# Designing a nanobody against an acyl-CoA thioesterase

A glutamate on one of the target's strands lay at the heart of this site, where the starting nanobody met it with both backbone and side chains. The target was an acyl-CoA thioesterase from Actinomycetes. All structures and outcomes here were predicted by computation, and none was tested in the laboratory.

Target sequence: MTAPPTTHQVQVRWPDVDALGHVNHSAVLAYLEVGRDAVLSACGIAAQDCVVRRCTIDYVREVRPLGSHVEYRFDAVVPGRTSIRVEERLMQAGETAVASAFVLVMWNGAEHAPRELTPAERHALLQLEKEL

Starting nanobody: QVQLVESGGGLVQPGGSLRLSCAASGSISNIYRRGWYRQAPGEQRESVASMGIMGFTIYADSVKGRFTISRDNAKNTVALQMNSLKPEDTAVYYCHARLYDGSDRVHYWGQGTQVTVSS

Predicted starting complex, target first:
């Protein structure tokens, strides 16, 4: 059985592009979320299992517009007690357009509170990191 | 076409310290993570410490609290400060970089530097 994919193609769409033909920097958050969910869901961690506590985004180059894709890349994961730290990038035309770091906190929706990673979640993330 | 050059290995007594350094040159723009692996005789090469371009560090459990990875982006170097060294830390230490070549993850290695911790 092969390791889960650690990259994901994300389409740039009309609503993402301003009148000057530039991708709005806020659309980048959506691209990152789509890519991150594709990777983490394969590890058994769904979008509703965690919340974003912090992000840092470096906009290195503008993302180019319509008819194109960006490639999301999952570069590192560091599980903590209740948190997951991830490093990511968006690539276009062989170049880094965006580099990002996120701190996610595992979330118990019923309790409205952070929770610890389960042993299974921790194991899956440690195995994923070995493949990066 | 990345070149990694290590320095700083040697012989040290238990409890001592060493600092390893690694300079990177060549086609380095797609490096996403740099660090150190080690290999003791008869064992598999294992990850020791790494740091990504956004600064998040990963350490092997056996070295947490004793080893610190740092970087100097202007000089394209990473360093490993190794404190409270134990005989179990004896190994060849390899500078390591991970980069993308297209969609592929590619690993580059230095030639290695011997660290020996003994009385």
């Amino acid at each position: 059985m092969t390791a889960p994919p650690t990259t994901h193609q994300v389409q740039v769409r009309w609503p993402d592009v301003d009148a000057l033909g530039h991708v709005n920097h806020s659309a980048v958050l959506a691209y990152l979320e789509v890519g991150r969910d594709a990777v983490l869901s394969a590890c058994g961690i769904a979008a509703q299992d965690c919340v974003v506590r912090r992000c840092t985004i470096d906009y290195v180059r503008e993302v180019r517009p319509l008819g194109s894709h960006v490639e999301y890349r999952f570069d590192a994961v560091v599980p903590g007690r209740t948190s997951i730290r991830v490093e990511e990038r968006l690539m276009q035309a062989g170049e880094t357009a965006v580099a990002s770091a996120f701190v996610l906190v595992m979330w118990n929706g019923a309790e409205h509170a952070p929770r610890e990673l389960t042993p299974a979640e921790r194991h899956a993330l440690l195995q994923l990191e070995k493949e990066l | 076409q990345v070149q990694l050059v290590e320095s700083g290995g040697g012989l040290v007594q238990p409890g001592g310290s060493l600092r390893l350094s690694c300079a990177a040159s060549g086609s380095i723009s797609n490096i996403y993570r740099r660090g150190w692996y080690r290999q003791a005789p008869g064992e598999q090469r294992e990850s020791v410490a790494s740091m990504g371009i956004m600064g998040f560090t990963i350490y092997a459990d056996s070295v947490k609290g004793r080893f610190t990875i740092s970087r100097d982006n202007a000089k394209n170097t990473v360093a490993l400060q190794m404190n409270s060294l134990k005989p179990e830390d004896t190994a060849v230490y390899y500078c390591h970089a991970r980069l993308y070549d297209g969609s592929d993850r590619v690993h580059y290695w230095g030639q290695g530097t011997q660290v020996t911790v003994s009385s």

Numbering ran sequentially along each chain, without an antibody scheme. The binder's CDR2 loop lay against that glutamate, target Glu87, while CDR1 and CDR3 reached target Asp75 and its neighbours. Each mutant of the binder was compared with its parent, the best design up to that point.

## Glycine 52 to leucine and arginine 105 to lysine

Binder Gly52 only grazed target Glu87. Binder Arg105 hydrogen-bonded to target Thr6 and the Phe74 backbone, formed a salt bridge with Asp75 and rested on Leu132. Here the two substitutions sharply lowered predicted binding, and the parent was kept.

Leu52 packed against target Ala76 and Glu87, but Lys105 hardly reached the target. Lysine keeps arginine's charge without its broad hydrogen-bonding group, which may explain the loss, although the substitutions were not separated.

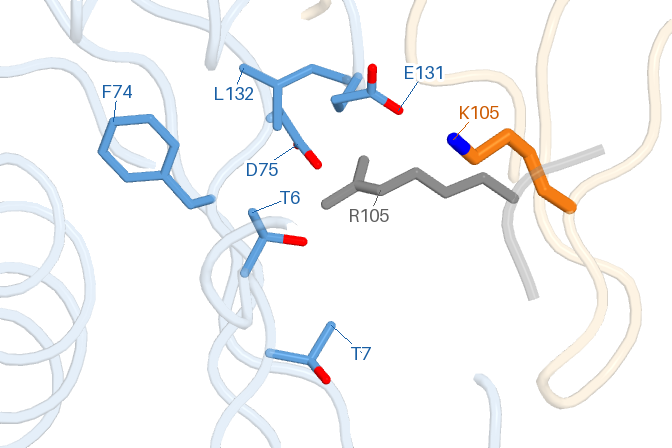
Arginine 105 to lysine, with the old side chain gray, the new one orange and target residues, including Thr6, Asp75 and Leu132, blue. Dashes in these pictures mark polar contacts in a single prediction; a bond that most other predictions lack is treated as absent in the text.

## Phenylalanine 56 to tyrosine and arginine 105 to glycine

Binder Phe56 covered target Arg85, Val86, Glu87 and Ala101, while Arg105 held its polar network. Of parent and mutant, the better predicted binder was by far the parent.

Tyr56 kept the old contacts, whereas Gly105 lost the network, and binder Tyr100 and Gly102 lost their hydrogen bonds. This suggested that the arginine helped organize CDR3.

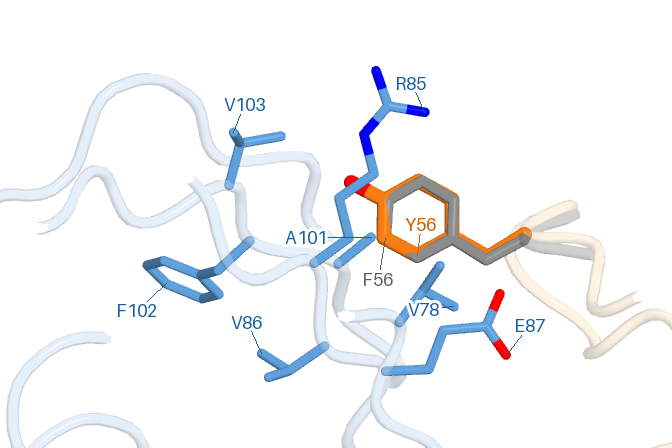
Phenylalanine 56 to tyrosine, beside target Arg85, Val86, Glu87 and Ala101.

## Isoleucine 53 to leucine and glycine 102 to serine

Binder Ile53 brushed target Glu87, Arg89 and Ala99, and the Gly102 backbone bonded to target Arg73. Checked in silico, the pair looked like a downgrade and was dropped.

Leu53 leaned on target Arg89, but Ser102 made no lasting contact, and binder Tyr100 lost its bond to target Asp75. The loop may have needed a backbone shape that glycine adopts more easily.

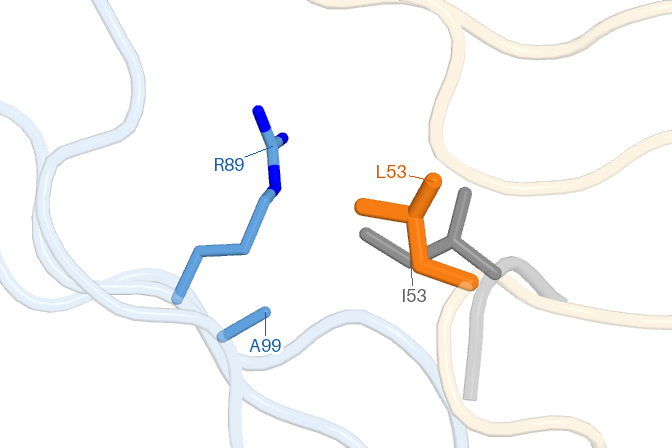
Isoleucine 53 to leucine, beside target Arg89 and Ala99.

## Isoleucine 31 to leucine and histidine 107 to serine

The backbone of binder Ile31 bonded to target Arg89, and His107 skimmed target Leu132. In this mutant, modelled recognition of the target improved, making it the new parent.

Neither new residue made substantial contact. Elsewhere, binder Arg33 moved its salt bridge from target Glu87 to Glu129, binder Ile53 gained a backbone bond to Glu87, and binder Arg98 and Arg105 lost their salt bridges. These mixed changes did not clearly explain the gain.

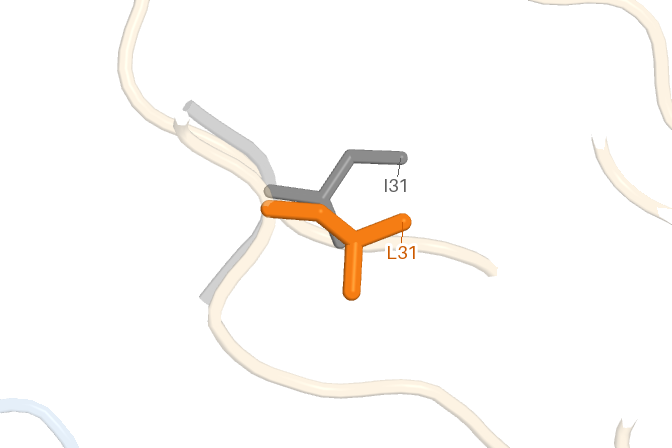
Isoleucine 31 to leucine, with no target residue near enough to draw.

## Glycine 52 to tyrosine and glycine 55 to serine

Both binder glycines met target Glu87, Gly52 faintly and Gly55 through a backbone hydrogen bond. Incorporating the substitutions was predicted to reduce affinity greatly, so the parent stayed.

No reliable placement of the mutant emerged. Crowding by tyrosine or strain from serine was plausible, but neither could be confirmed.

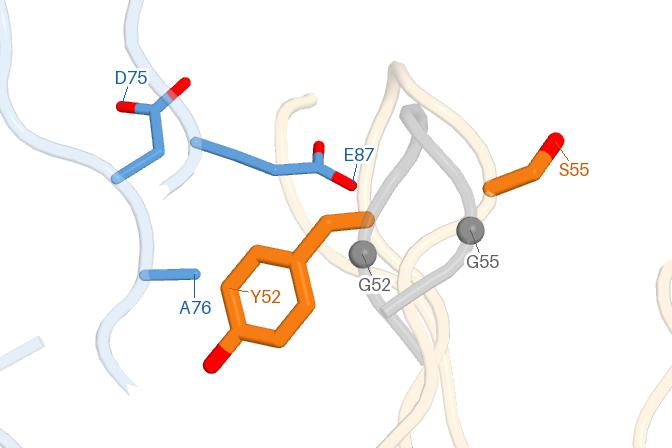
Glycine 52 to tyrosine and glycine 55 to serine, with target Asp75, Ala76 and Glu87.

## Glycine 52 to leucine and isoleucine 53 to phenylalanine

Binder Gly52 still scarcely reached target Glu87, to which the Ile53 backbone bonded. Within the binder, these changes increased computed affinity, and both were carried forward.

Leu52 settled against target Ala76 and Glu87, while Phe53 kept the backbone bond and added packing with target Ala99. The pair probably filled the interface better. Leu52 had also appeared in the first mutant, which cast further suspicion on its partner there, Lys105.

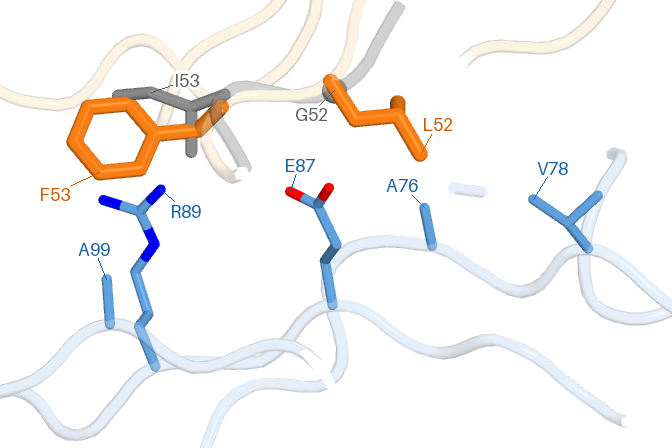
Glycine 52 to leucine and isoleucine 53 to phenylalanine, near target Ala76, Glu87 and Ala99.

## Phenylalanine 53 to leucine

Binder Phe53 touched target Ala99 and bonded to Glu87. Here leucine kept predicted binding about steady, and phenylalanine was retained.

Leu53 preserved the backbone bond but lost the packing, suggesting that the ring itself contributed little.

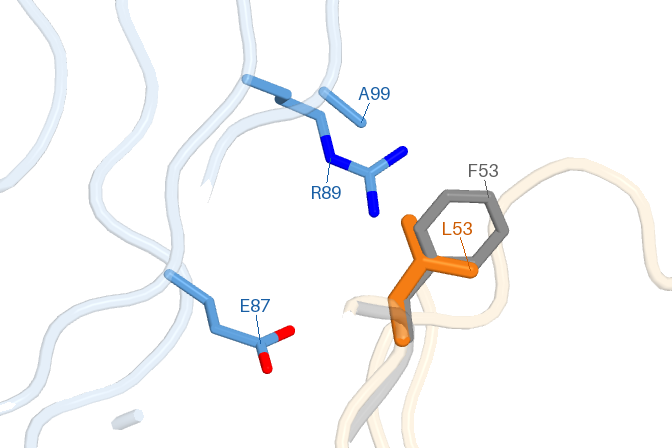
Phenylalanine 53 to leucine, near target Glu87, Arg89 and Ala99.

## Tyrosine 100 to leucine

Binder Tyr100 lay against target Arg73, Asp75 and Arg89 and hydrogen-bonded to Asp75. Of the two designs, the parent was predicted to bind far better.

Leu100 touched target Arg73 and Met91 but lost Asp75 and Arg89. A flat ring suits arginine neighbours and a hydroxyl suits a carboxylate, so leucine probably suffered from having neither.

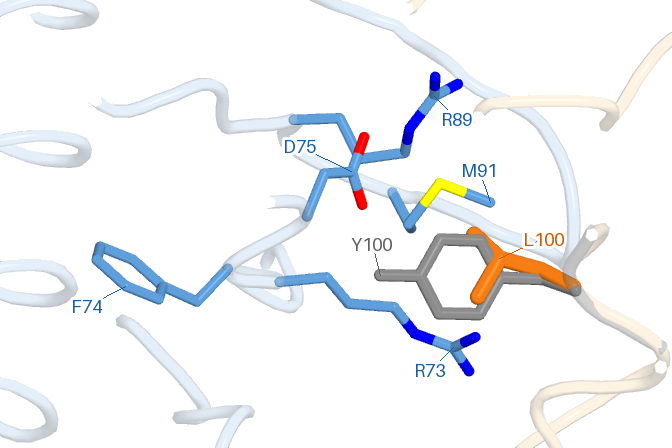
Tyrosine 100 to leucine, among target Arg73, Asp75, Arg89 and Met91.

## Arginine 33 to threonine

Binder Arg33 formed a salt bridge with target Glu129. In silico, threonine looked like a step down in binding and was not kept.

Thr33 made no stable contact, and binder Arg98 lost a bond to the target's Glu131 backbone. A short, neutral side chain presumably could not replace the charge pair.

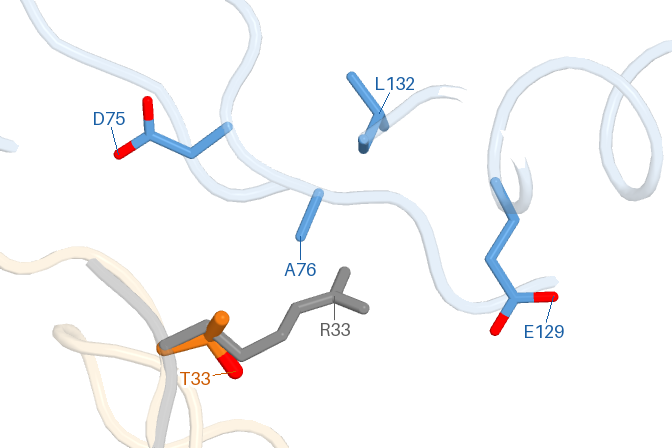
Arginine 33 to threonine, with target Asp75, Glu129 and Leu132.

## Serine 103 to aspartate

Binder Ser103 made only glancing contact with target Arg73. Predicted recognition by the mutant roughly equalled that of the parent, which remained in place.

Asp103 gained a salt bridge with Arg73 but also approached the negative charge of target Glu71. Attraction and repulsion may have cancelled.

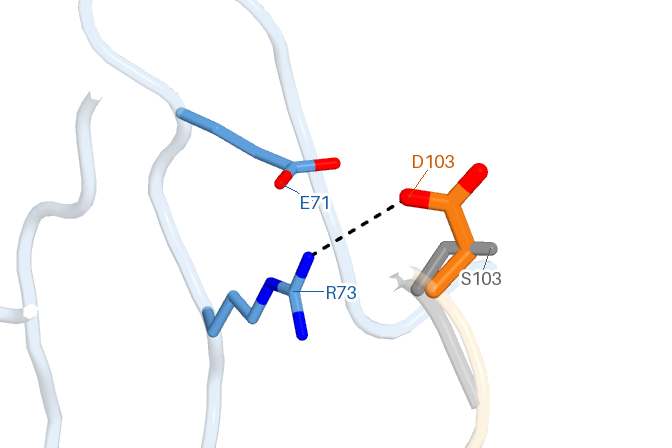
Serine 103 to aspartate, near target Glu71 and Arg73.

## Tyrosine 32 to isoleucine

Binder Tyr32 rested against target Asp75 and Leu132. Incorporating isoleucine was predicted to boost affinity, and this mutant became the parent.

Ile32 kept only the Asp75 contact, but its neighbours Asn30, Leu31 and Arg33 gained hydrogen bonds to target Thr96, Arg89 and Asp75, respectively. The smaller side chain may have let CDR1 seat better, outweighing two hydrogen bonds lost from CDR3.

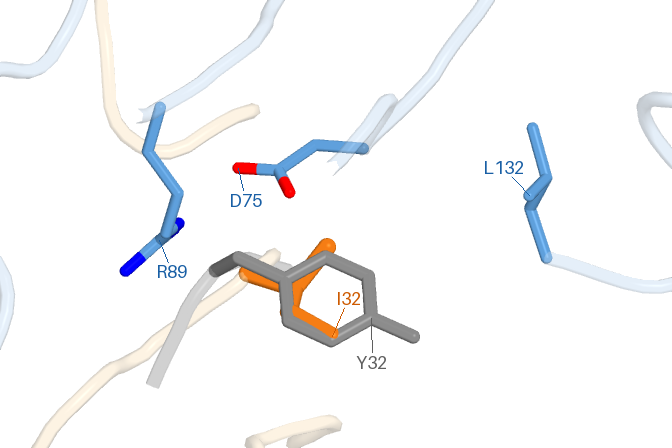
Tyrosine 32 to isoleucine, beside target Asp75, Arg89 and Leu132.

## Arginine 98 to lysine

Binder Arg98 packed against target Leu132 and bonded to its backbone. The change left computed affinity essentially unaltered, and arginine stayed.

Lys98 reproduced both contacts, so either long, positive side chain appeared adequate here.

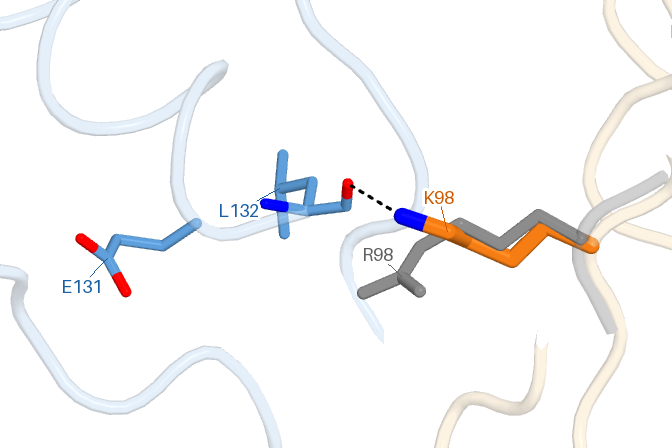
Arginine 98 to lysine, beside target Glu131 and Leu132.

## Leucine 52 to valine and tyrosine 100 to arginine

Binder Leu52 touched target Ala76 and Glu87, while Tyr100 lay against target Arg73 and Arg89 and bonded to Asp75. Here the substitutions lowered predicted binding severely and were discarded.

The modelled complex was too uncertain to interpret. Placing an arginine beside two target arginines could have caused repulsion, and the shorter valine could have lost packing.

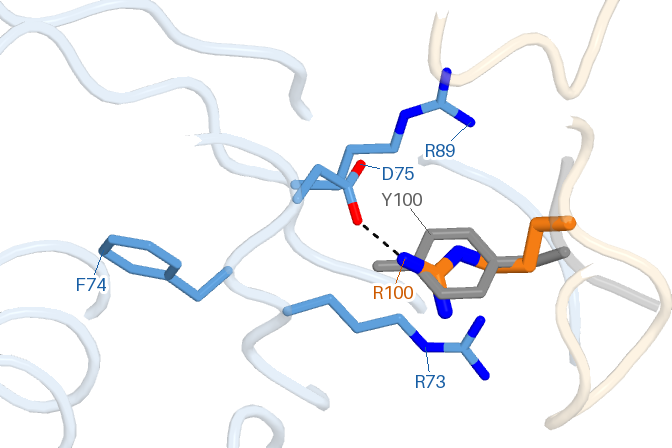
Tyrosine 100 to arginine, with target Arg73, Asp75 and Arg89.

## Methionine 54 to tryptophan

Binder Met54 spread across target Thr56, Asp58, Glu87 and Ala99 through Ala101, with a backbone bond to Glu87. Between parent and mutant, the better predicted binder was the parent.

Trp54 touched the same residues and bonded to the target's Ser100 backbone, yet binder positions 54, 55 and 56 all lost their backbone bonds to Glu87. The rigid, bulky ring likely displaced the loop.

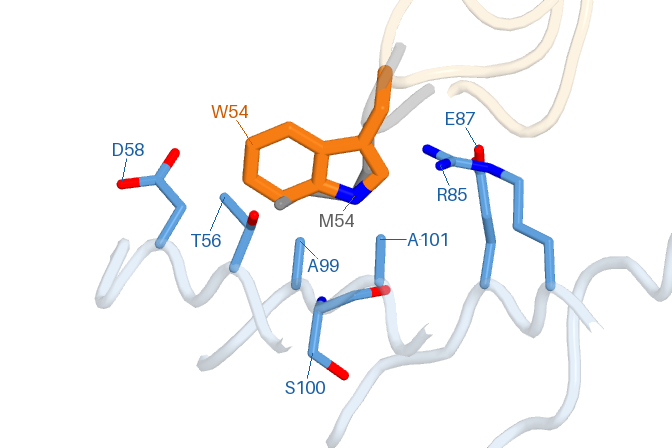
Methionine 54 to tryptophan, among target Thr56, Asp58, Glu87 and Ser100.

## Asparagine 30 to histidine and leucine 52 to arginine

Binder Asn30 hydrogen-bonded to target Gly94 and Thr96, and Leu52 sat against target Ala76 and Glu87. Together, the changes greatly decreased expected affinity, and the parent stood.

His30 kept bonds to both partners and added packing. Arg52 formed a salt bridge with target Glu129, while binder Arg33 lost that bridge and its bond to target Asp75. The two arginines may have competed, though a cost from histidine could not be excluded.

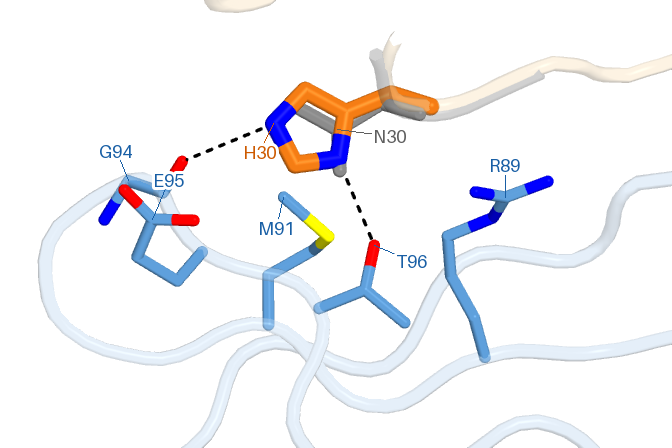
Asparagine 30 to histidine, near target Met91, Gly94, Glu95 and Thr96.

## What the target asked of a binder

The best design carried isoleucine 31 to leucine, tyrosine 32 to isoleucine, glycine 52 to leucine, isoleucine 53 to phenylalanine and histidine 107 to serine. It was predicted to bind far better than the starting nanobody, with a confidently modelled interface.

Final nanobody: QVQLVESGGGLVQPGGSLRLSCAASGSISNLIRRGWYRQAPGEQRESVASMLFMGFTIYADSVKGRFTISRDNAKNTVALQMNSLKPEDTAVYYCHARLYDGSDRVSYWGQGTQVTVSS

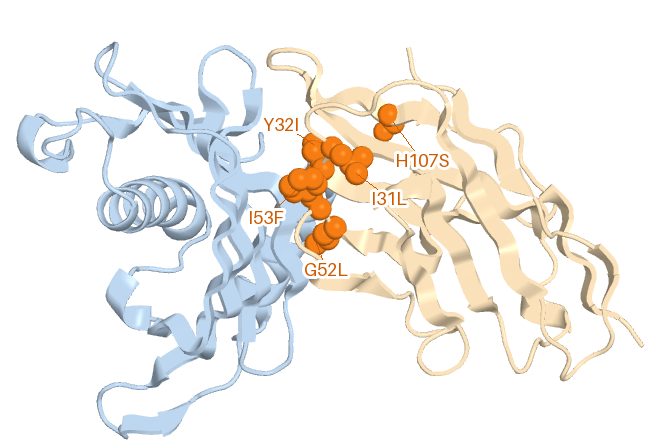
The final complex, with the target pale blue, the binder pale orange and side chains that differ from the start as orange spheres.

The predictions favored a CDR2 whose backbone, from position 53 to 56, hydrogen-bonded to target Glu87. In the best design, binder Leu52, flexible Met54 and aromatic Phe56 supplied the surrounding packing. The predictions also favored tyrosine at binder position 100 for target Arg73, Asp75 and Arg89, arginine at 33 for target Glu129, and isoleucine over tyrosine at 32. Keeping binder Gly55, Gly102 and Arg105 looked prudent, though that evidence came only from paired substitutions.

Binder position 53 tolerated leucine, 98 lysine and 103 aspartate. The models argued against tryptophan at 54, leucine at 100 and threonine at 33 and, less conclusively, against tyrosine or arginine at 52 and arginine at 100. A new contact did not raise predicted binding when it came at the cost of the backbone bonds to target Glu87 or the salt bridge made by binder Arg33.